# A nanobody against a plasmid stabilization protein, step by step

The target is a plasmid stabilization protein from Verrucomicrobiales; the sequence may cover only one domain of it.

Target sequence: MSKDKLPFRLHPEADREAIAATKWITEDDPYQGSLFKDALTSAIRKAQEQWTIYRVFDGEYRKIRVGKFTYAIIFRVQNEEIQILAVMHLHRKPGYWKERSETWSE

Starting nanobody, numbered sequentially along the chain: QVQLVESGGGLVQAGGSLRLSCAASGITVSKNIMAWYRQDPGKQRALVARILRVGITDYDDSVKGRFTISRDNAKNTVHLQMNSLKPEDTAVYYCNAWDIDTGVDYWGQGTQVTVSS

Co-folded model of the target and the binder:
Amino acid sequence: MSKDKLPFRLHPEADREAIAATKWITEDDPYQGSLFKDALTSAIRKAQEQWTIYRVFDGEYRKIRVGKFTYAIIFRVQNEEIQILAVMHLHRKPGYWKERSETWSE
Amino acid sequence: QVQLVESGGGLVQAGGSLRLSCAASGITVSKNIMAWYRQDPGKQRALVARILRVGITDYDDSVKGRFTISRDNAKNTVHLQMNSLKPEDTAVYYCNAWDIDTGVDYWGQGTQVTVSS
Repeated sequence: MSKDKLPFRLHPEADREAIAATKWITEDDPYQGSLFKDALTSAIRKAQEQWTIYRVFDGEYRKIRVGKFTYAIIFRVQNEEIQILAVMHLHRKPGYWKERSETWSE
Repeated sequence: QVQLVESGGGLVQAGGSLRLSCAASGITVSKNIMAWYRQDPGKQRALVARILRVGITDYDDSVKGRFTISRDNAKNTVHLQMNSLKPEDTAVYYCNAWDIDTGVDYWGQGTQVTVSS
């Protein structure tokens, strides 16, 4: 029945951002840290299953907010794959992650 | 040197459960993306479950709700709890560690899981 779930990859810098965000939130409130991880899991799953409803912005990039937290995942869809470029804090200037998409290799 | 040693495979009847373990040395499981893959005869290895460094898990749709990946950072091990097993789950299961900074994959030798009907 579920035939449209795409695999995902996480850019090394996006991985570091996810760890840093989770650590920061957890040190403030471990319960909120747990909720953030659940919300991040849900955001990634939405990208994998429903990426088409998250319209592109600034070219090829799409974003999904991480629950009610001040973070979003920034991703693109290429080669039938969800490529997560950032776990971005919403107060940062958008676009800093574009170099990741141009230099990303396996 | 890096070693991943799987254990816990075996023969089980359909509907049963198994718990696979992967003991890691030479790497720290919490600093790698850890995964379980399985391989049917004549096919390529397929992702079963993955746990990211942040602790987020990802499952193949065919096992979601039945299998659970977890890691024990103190023992430097990764587990796959497999419940409600089906004959279709019969395969060799491999532990994988992926260092996303270097791109290097590490693989165990595999453990056989056989589910009889």

Every structure and every binding outcome described here was computed; none was measured in a laboratory.

## 1. Leu52 and Val54

The first step put threonine in place of Leu52 and isoleucine in place of Val54, both in CDR2. The predicted effect was strongly negative, so the starting design remained the current lead. Leu52 had rested against the target's Phe8, and Val54 against the target's Ala18, Ile19 and Thr22. The variant gave no reliable placement, so its new contacts can't be read. Threonine is more polar than leucine, which probably suited Phe8 less well.

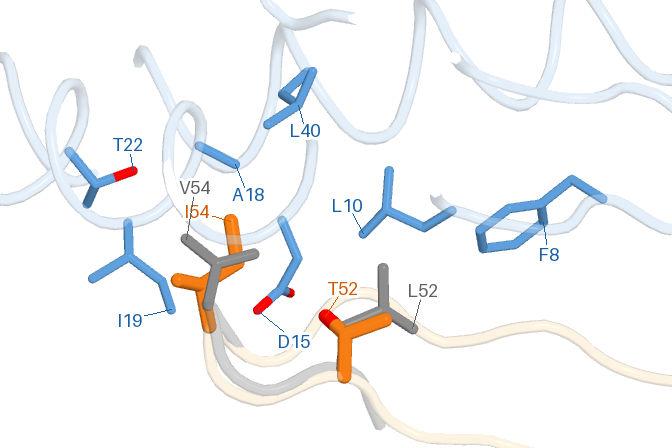
Threonine in place of Leu52 and isoleucine in place of Val54, near the target's Phe8, Leu10, Ala18, Ile19 and Thr22; old side chains are gray, new ones orange and target residues blue. Dashes in these pictures mark polar contacts in a single prediction; the discussion ignores those that don't recur across predictions.

## 2. Arg50 and Val54

Next came leucine in place of Arg50 and threonine in place of Val54, again in CDR2. Predicted affinity fell sharply, and the lead stayed put. The side chain of Arg50 had hydrogen-bonded to the backbone of the target's Phe8 and lain against that residue; Val54 had sat on Ala18, Ile19 and Thr22. No trustworthy pose emerged for the variant. One likely factor is threonine's polar group, set among largely oily neighbors.

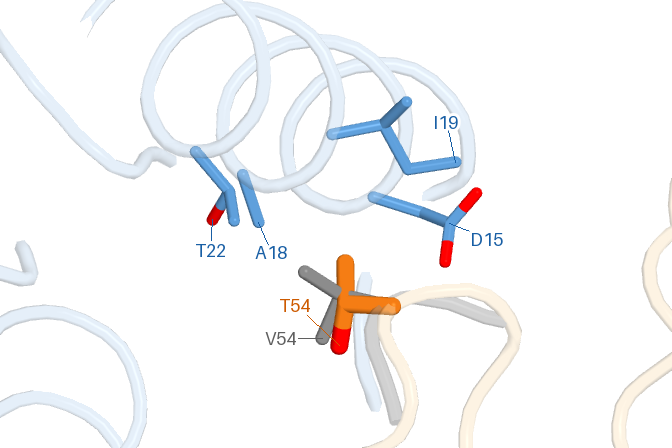
Threonine in place of Val54, laid onto the earlier design's pose, with the target's Asp15, Ala18, Ile19 and Thr22.

## 3. Arg53 and Asp58

This step placed methionine at Arg53 and tyrosine at Asp58, both CDR2 positions. The variant was far inferior by the score, a prediction that left the lead unchanged. Arg53 had formed a salt bridge with the target's Asp15 and covered Ile19, despite lying near the like-charged Arg16. Asp58 had touched Phe8. The model could not place the variant dependably. Methionine carries no charge, so losing the pairing with Asp15 may have contributed.

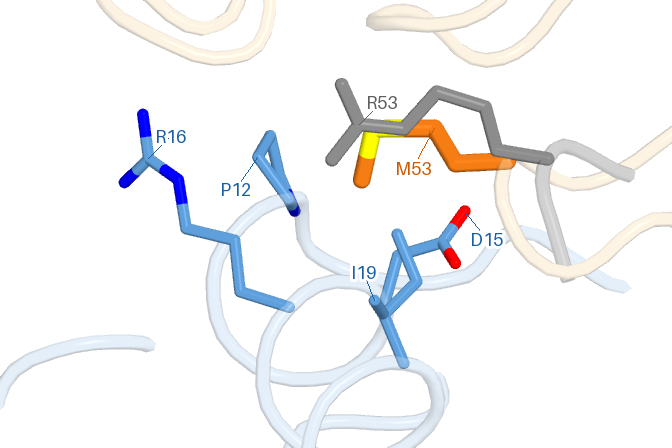
Methionine in place of Arg53, with the target's Pro12, Asp15, Arg16 and Ile19.

## 4. Ile56 and Ile100

Here leucine replaced Ile56 in CDR2, and glutamate replaced Ile100 in CDR3. The pair was expected to be a much weaker binder, and the current lead held. Ile56 had nestled against the target's Leu40 and Thr41, while Ile100 had covered Pro12 and Asp15. The variant's pose was too uncertain to show what replaced those contacts. Glutamate near Asp15 would bring two negative charges together, a plausible source of trouble.

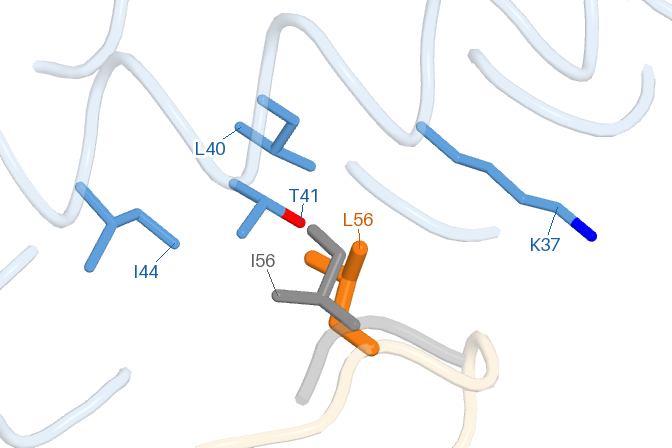
Leucine in place of Ile56, with the target's Lys37, Leu40, Thr41 and Ile44.

## 5. Gly103 and Val104

Two substitutions in CDR3 followed: arginine in place of Gly103 and glutamate in place of Val104. The predicted effect was positive, and both were carried forward in a new current lead. Neither original residue had held a steady contact with the target. Arg103 gained a hydrogen bond to the target's Ser105, whereas Glu104 still touched nothing consistently. Arginine's long polar side chain may have helped, but the two changes were never separated.

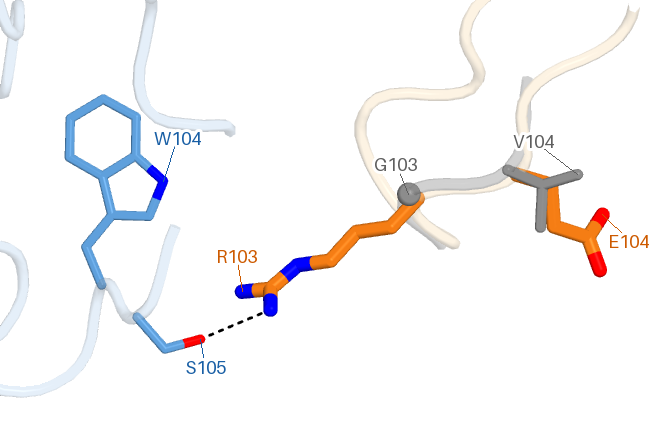
Arginine in place of Gly103 and glutamate in place of Val104, with the target's Trp104 and Ser105.

## 6. Ile56 and Ile100 again

Asparagine went in at Ile56 and serine at Ile100. By the score this variant was far inferior, with predicted binding well below that of the lead, which was retained. In that lead, Ile56 lay against the target's Lys37 and Leu40, and Ile100 against Pro12 and Asp15. The variant's own contacts could not be resolved with confidence. Both newcomers are smaller or more polar than isoleucine, and probably filled these greasy contacts poorly.

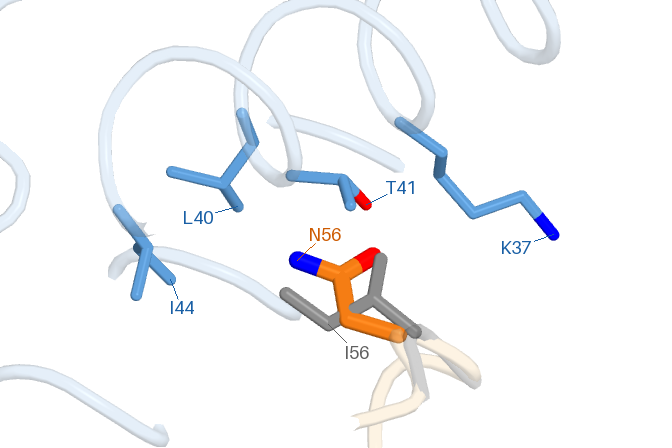
Asparagine in place of Ile56, laid onto the earlier design's pose, with the target's Lys37, Leu40, Thr41 and Ile44.

## 7. Arg50 and Arg53

Two CDR2 arginines changed together: methionine in place of Arg50 and tyrosine in place of Arg53. Predicted affinity dropped heavily, and the lead did not move. Arg50 had bonded through its side chain to the backbone of the target's Phe8; Arg53 had paired with Asp15 and rested on Ile19. The variant settled into no dependable pose. Tyrosine cannot supply the positive charge that faced Asp15, which may be part of the reason.

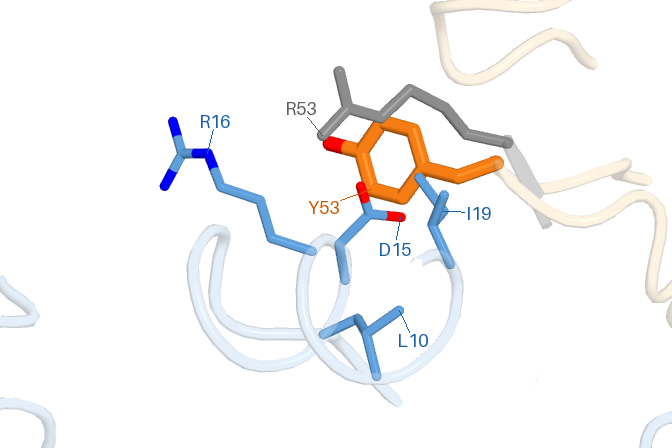
Tyrosine in place of Arg53, laid onto the earlier design's pose, with the target's Leu10, Asp15, Arg16 and Ile19.

## 8. Leu52 and Ile100

Tyrosine was introduced twice, in place of Leu52 and in place of Ile100. The result was expected to be a far weaker binder, so the lead stood. Yet Tyr52 touched the target's Phe8, Leu10 and Asp15 and hydrogen-bonded to the backbone of Leu10, while Tyr100 met Pro12 and Arg16. The backbones of Arg53 and Val54 also gained hydrogen bonds to Asp15. Against that, the whole pose shifted: Arg50 lost its contacts with Phe8, and Val54 lost Thr22. The added bulk may have forced the shift.

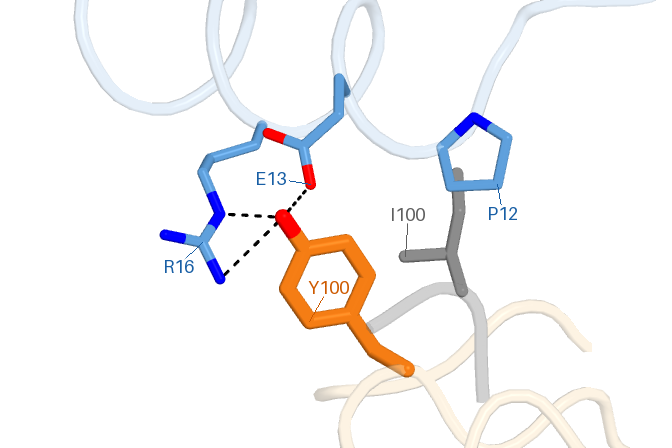
Tyrosine in place of Ile100, with the old binder laid onto the new pose and the target's Pro12, Glu13 and Arg16 drawn.

## 9. Tyr59 and Asp99

This step set arginine in place of Tyr59, at the end of CDR2, and asparagine in place of Asp99 in CDR3. The variant was superior by the score, a predicted gain that made it the current lead with both substitutions kept. The backbone of residue 59 hydrogen-bonded to the target's Lys5 before and after. Position 99 had no steady target contact in either version. The contacts therefore do not explain the gain.

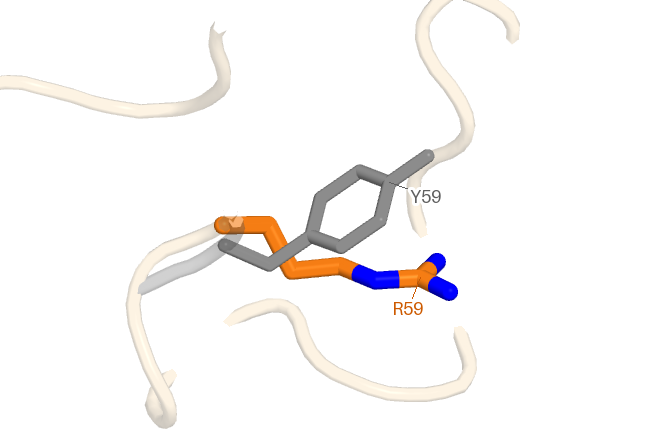
Arginine in place of Tyr59; no target residue is close enough to be drawn.

## 10. Ile56, Arg59 and Asp101

Three substitutions came together: valine for Ile56, lysine for Arg59 and serine for Asp101 in CDR3. Their predicted effect was strongly negative, and the lead was kept. Val56 touched the target's Leu40 and Thr41 instead of Lys37 and Leu40, and Lys59 preserved the backbone hydrogen bond to Lys5. At position 101, a salt bridge with the target's Arg16 gave way to a hydrogen bond. Losing that charge pair probably hurt, though the trio hides each share.

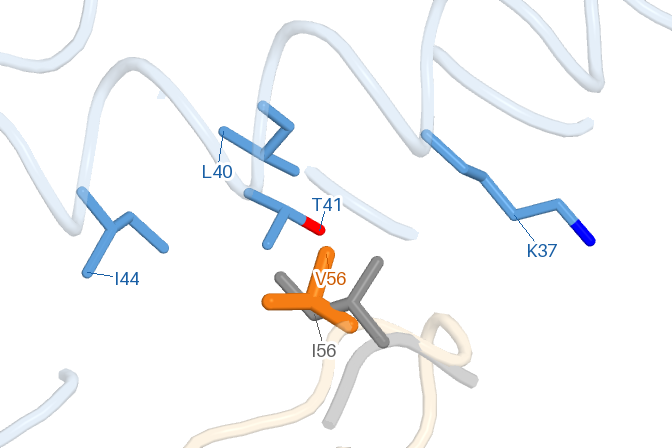
Valine in place of Ile56, with the target's Lys37, Leu40, Thr41 and Ile44.

## 11. Ile56 and Arg103

Tryptophan took the place of Ile56, and serine that of Arg103. Predicted affinity fell by a large margin, leaving the current lead as it was. Ile56 had rested on the target's Lys37 and Leu40, and Arg103 had hydrogen-bonded to Ser105. The variant's position on the target could not be modelled with confidence. Tryptophan is much larger than isoleucine and may not have fitted the space beside Leu40.

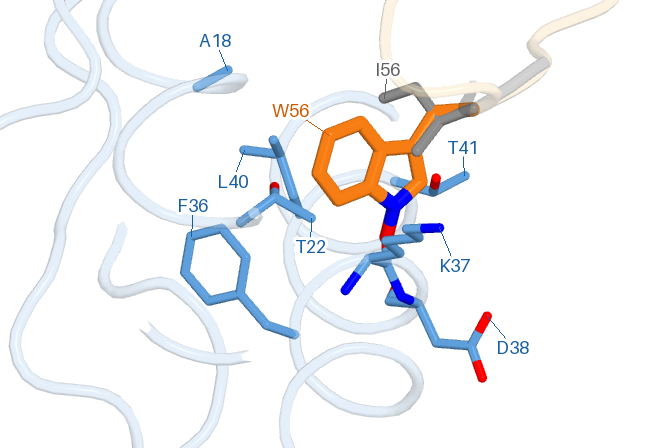
Tryptophan in place of Ile56, with the target's Ala18, Thr22, Lys37, Leu40 and Thr41 among the residues drawn.

## 12. Ile33, Arg59 and Trp98

The next three were glutamate in place of Ile33 in CDR1, tyrosine in place of Arg59, and tyrosine in place of Trp98 in CDR3. Together they were expected to bind more strongly, and all three entered a new current lead, with position 59 back to its original residue. Residues 33 and 98 had no steady target contact before or after. Tyr59 kept its backbone hydrogen bond to the target's Lys5, while Arg103 lost its bond to Ser105. Nothing in these contacts accounts for the improvement.

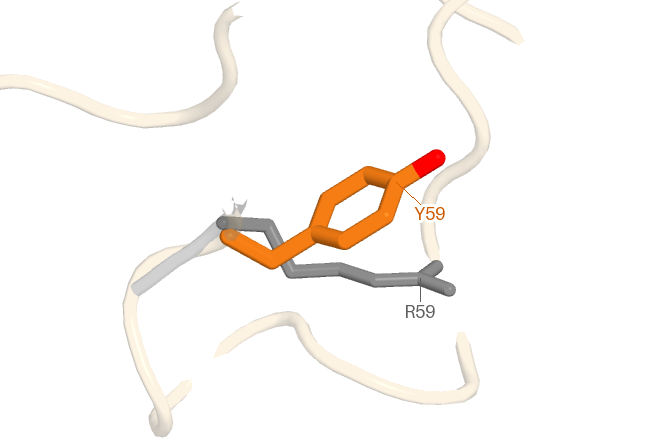
Tyrosine in place of Arg59; no target residue is close enough to be drawn.

## 13. Arg53, Tyr59 and Ile100

Glycine replaced Arg53, aspartate replaced Tyr59, and threonine replaced Ile100. The variant was much inferior by the score, a predicted loss that left the lead intact. Gly53 made only faint contact with the target's Asp15 and Ile19, and Asp59 only grazed Lys5. Thr100 kept Pro12 but lost Asp15. Nearby, Val54 lost Thr22 and Ile56 lost Lys37, though Val54's backbone gained a hydrogen bond to Asp15. With no side chain, glycine could not replace arginine's charge, a likely contributor.

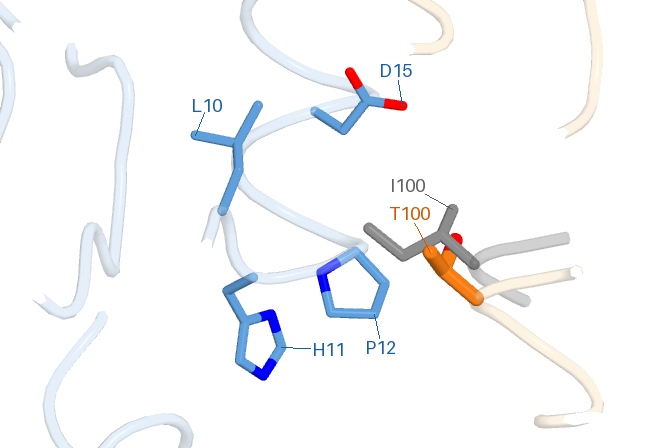
Threonine in place of Ile100, with the target's Leu10, His11, Pro12 and Asp15.

## 14. Arg53, Thr57 and Asp58

Three neighboring CDR2 residues changed: leucine in place of Arg53, asparagine in place of Thr57 and serine in place of Asp58. The predicted effect was negative, and large; the lead remained. Arg53 had paired with the target's Asp15, Thr57 had only brushed Thr41, and Asp58 had touched Phe8. The variant's pose was unreliable. Leucine can cover an oily surface but cannot pair with Asp15, which may have mattered here.

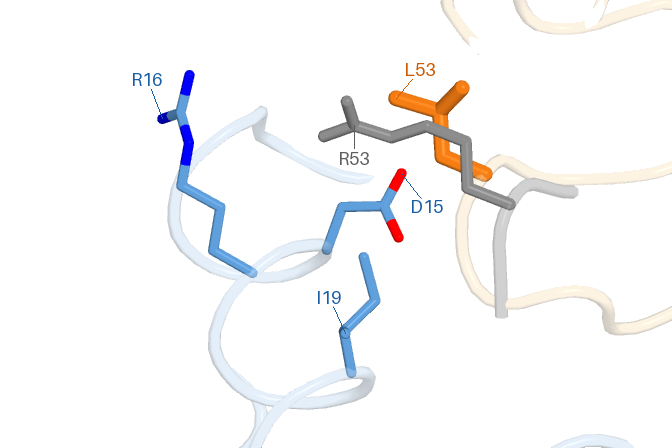
Leucine in place of Arg53, with the target's Asp15, Arg16 and Ile19.

## 15. Arg53 and Val54

Tyrosine in place of Arg53 was joined by isoleucine in place of Val54. This was expected to be a far weaker binder, and the lead carried on unchanged. Tyr53 still covered the target's Ile19, but the salt bridge with Asp15 was gone. Ile54 kept Ala18 and Ile19 and lost Thr22. Elsewhere, Ile56 exchanged Lys37 for Thr41, and Ile100 lost Pro12. The missing charge pair is a reasonable suspect.

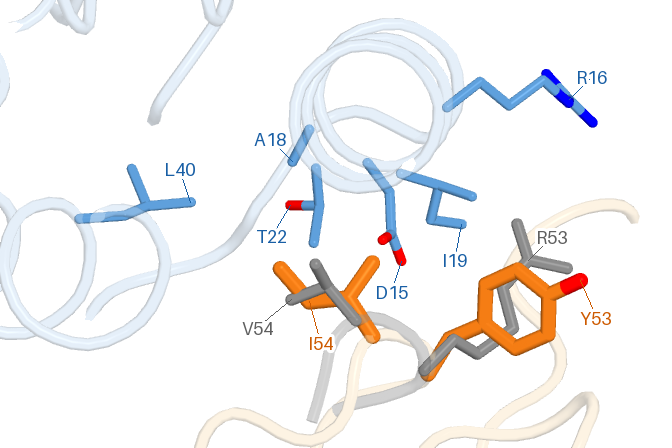
Tyrosine in place of Arg53 and isoleucine in place of Val54, with the target's Asp15, Arg16, Ala18, Ile19 and Thr22 among the residues drawn.

## 16. Leu52 and Ile100 once more

Valine went in for Leu52 and leucine for Ile100. Predicted affinity fell, clearly but less drastically than in many earlier steps, and the lead was retained. Val52 still touched the target's Phe8 and Leu10. Leu100 held on to Asp15 but lost Pro12. Asp58 even gained a salt bridge with Lys5. The contacts give a mixed picture; leucine's different shape may have cost the contact with Pro12.

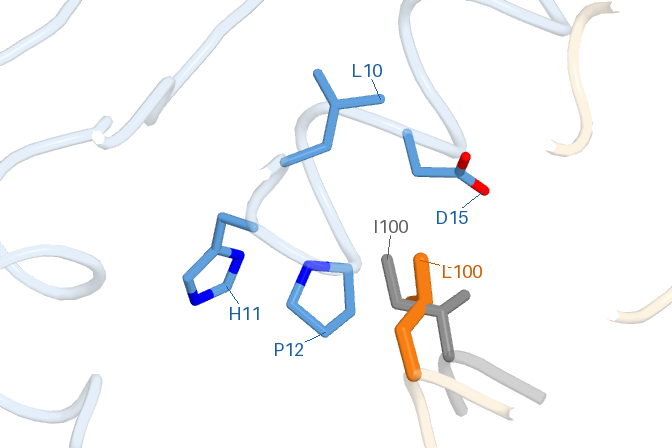
Leucine in place of Ile100, with the target's Leu10, His11, Pro12 and Asp15.

## 17. Arg50 and Asp58

Leucine in place of Arg50 was paired with asparagine in place of Asp58. The predicted effect was close to neutral, so the lead was not replaced. Leu50 still touched the target's Phe8 but lost the hydrogen bond to its backbone. Asn58 also stayed on Phe8 and gained a hydrogen bond to Gln48. One polar contact may have offset the other.

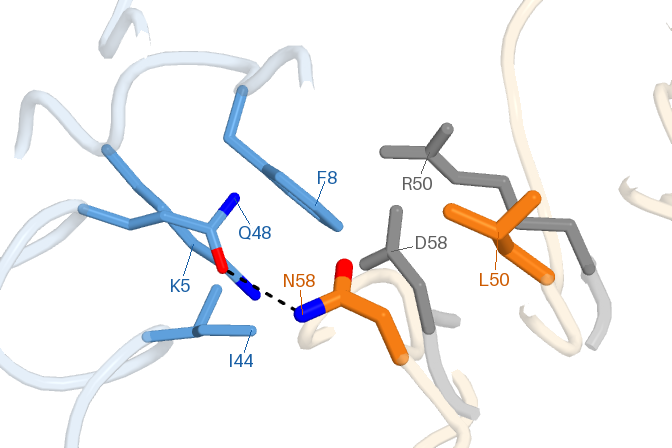
Asparagine in place of Asp58 and leucine in place of Arg50, with the target's Lys5, Phe8, Ile44 and Gln48.

## 18. Leu52 and Ile56

Valine in place of Leu52 came with aspartate in place of Ile56. The pair was far inferior by the score, again a prediction, and the current lead survived. Leu52 had lain on the target's Phe8 and Leu10, and Ile56 on Lys37 and Leu40. No convincing pose was found for the variant. A charged aspartate beside oily Leu40 was probably unfavorable, even with Lys37 nearby.

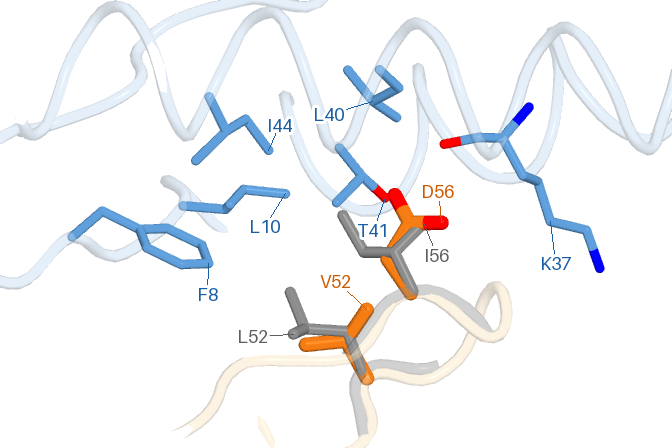
Aspartate in place of Ile56 and valine in place of Leu52, laid onto the earlier design's pose, with the target's Phe8, Leu10, Lys37, Leu40 and Thr41 among the residues drawn.

## 19. Ile56 and Asp101

The last step put alanine in place of Ile56 and glycine in place of Asp101. It was expected to be a weaker binder by a plain margin, and the lead was kept. Ala56 touched the target's Leu40 and Thr41 but no longer Lys37. Gly101 had no steady contact, so the salt bridge with Arg16 vanished, and Asp61 lost its own with Lys5. New contacts included a salt bridge from Asp58 to Lys5. Losing the charge at 101 probably outweighed such gains.

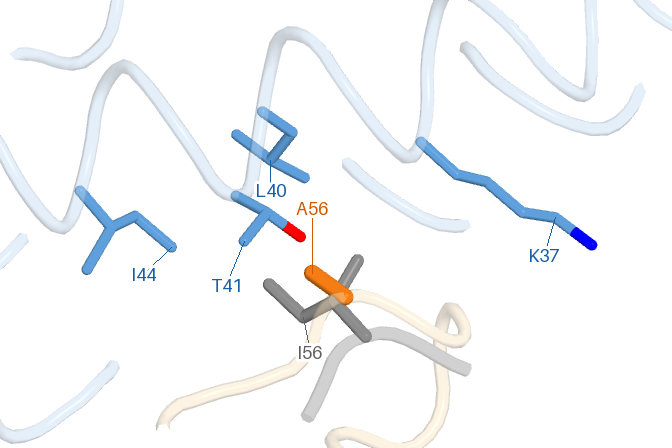
Alanine in place of Ile56, with the target's Lys37, Leu40, Thr41 and Ile44.

## The final design

The best design overall was the lead from step 12, predicted to be a far stronger binder than the start. It carries Glu33, Tyr98, Asn99, Arg103 and Glu104.

Final nanobody: QVQLVESGGGLVQAGGSLRLSCAASGITVSKNEMAWYRQDPGKQRALVARILRVGITDYDDSVKGRFTISRDNAKNTVHLQMNSLKPEDTAVYYCNAYNIDTREDYWGQGTQVTVSS

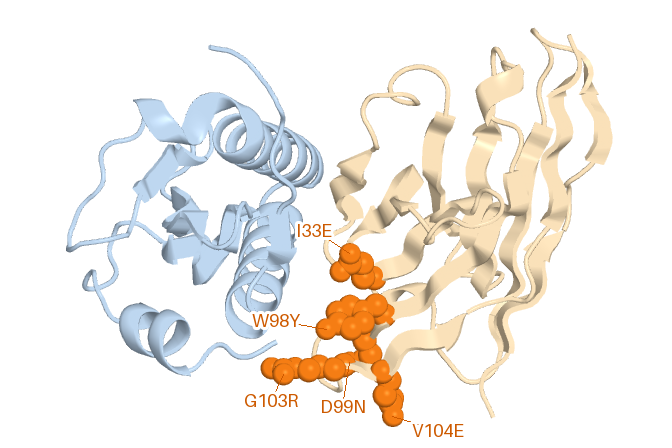
The whole final complex, with the target in pale blue, the binder in pale orange and the side chains that differ from the start as orange spheres.

## What this target wants from a binder

The predictions favor keeping the CDR2 surface largely as it began. Position 53 wants a positive charge for the target's Asp15: methionine, tyrosine, glycine and leucine all accompanied large predicted losses. Position 54 favors compact, oily valine against Ala18, Ile19 and Thr22, and position 56 favors isoleucine beside Leu40. Leu52 suits Phe8 and Leu10. Each of these was tested only alongside other changes, so its individual weight is uncertain.

In CDR3, position 100 favors isoleucine against Pro12 and Asp15, and position 101 a negative charge for Arg16. The same caution applies.

Positions 50 and 58 look more forgiving, since leucine and asparagine together were nearly neutral, although other combinations there fared badly. At position 59, tyrosine and arginine both appeared in leads, and the contact with Lys5 came from the backbone.

The predictions advise against polar or oversized replacements in the oily contacts, and against giving up the charges that face Asp15 and Arg16. The gains came from groups of changes at positions with little or no steady target contact, for reasons the contacts leave largely unexplained.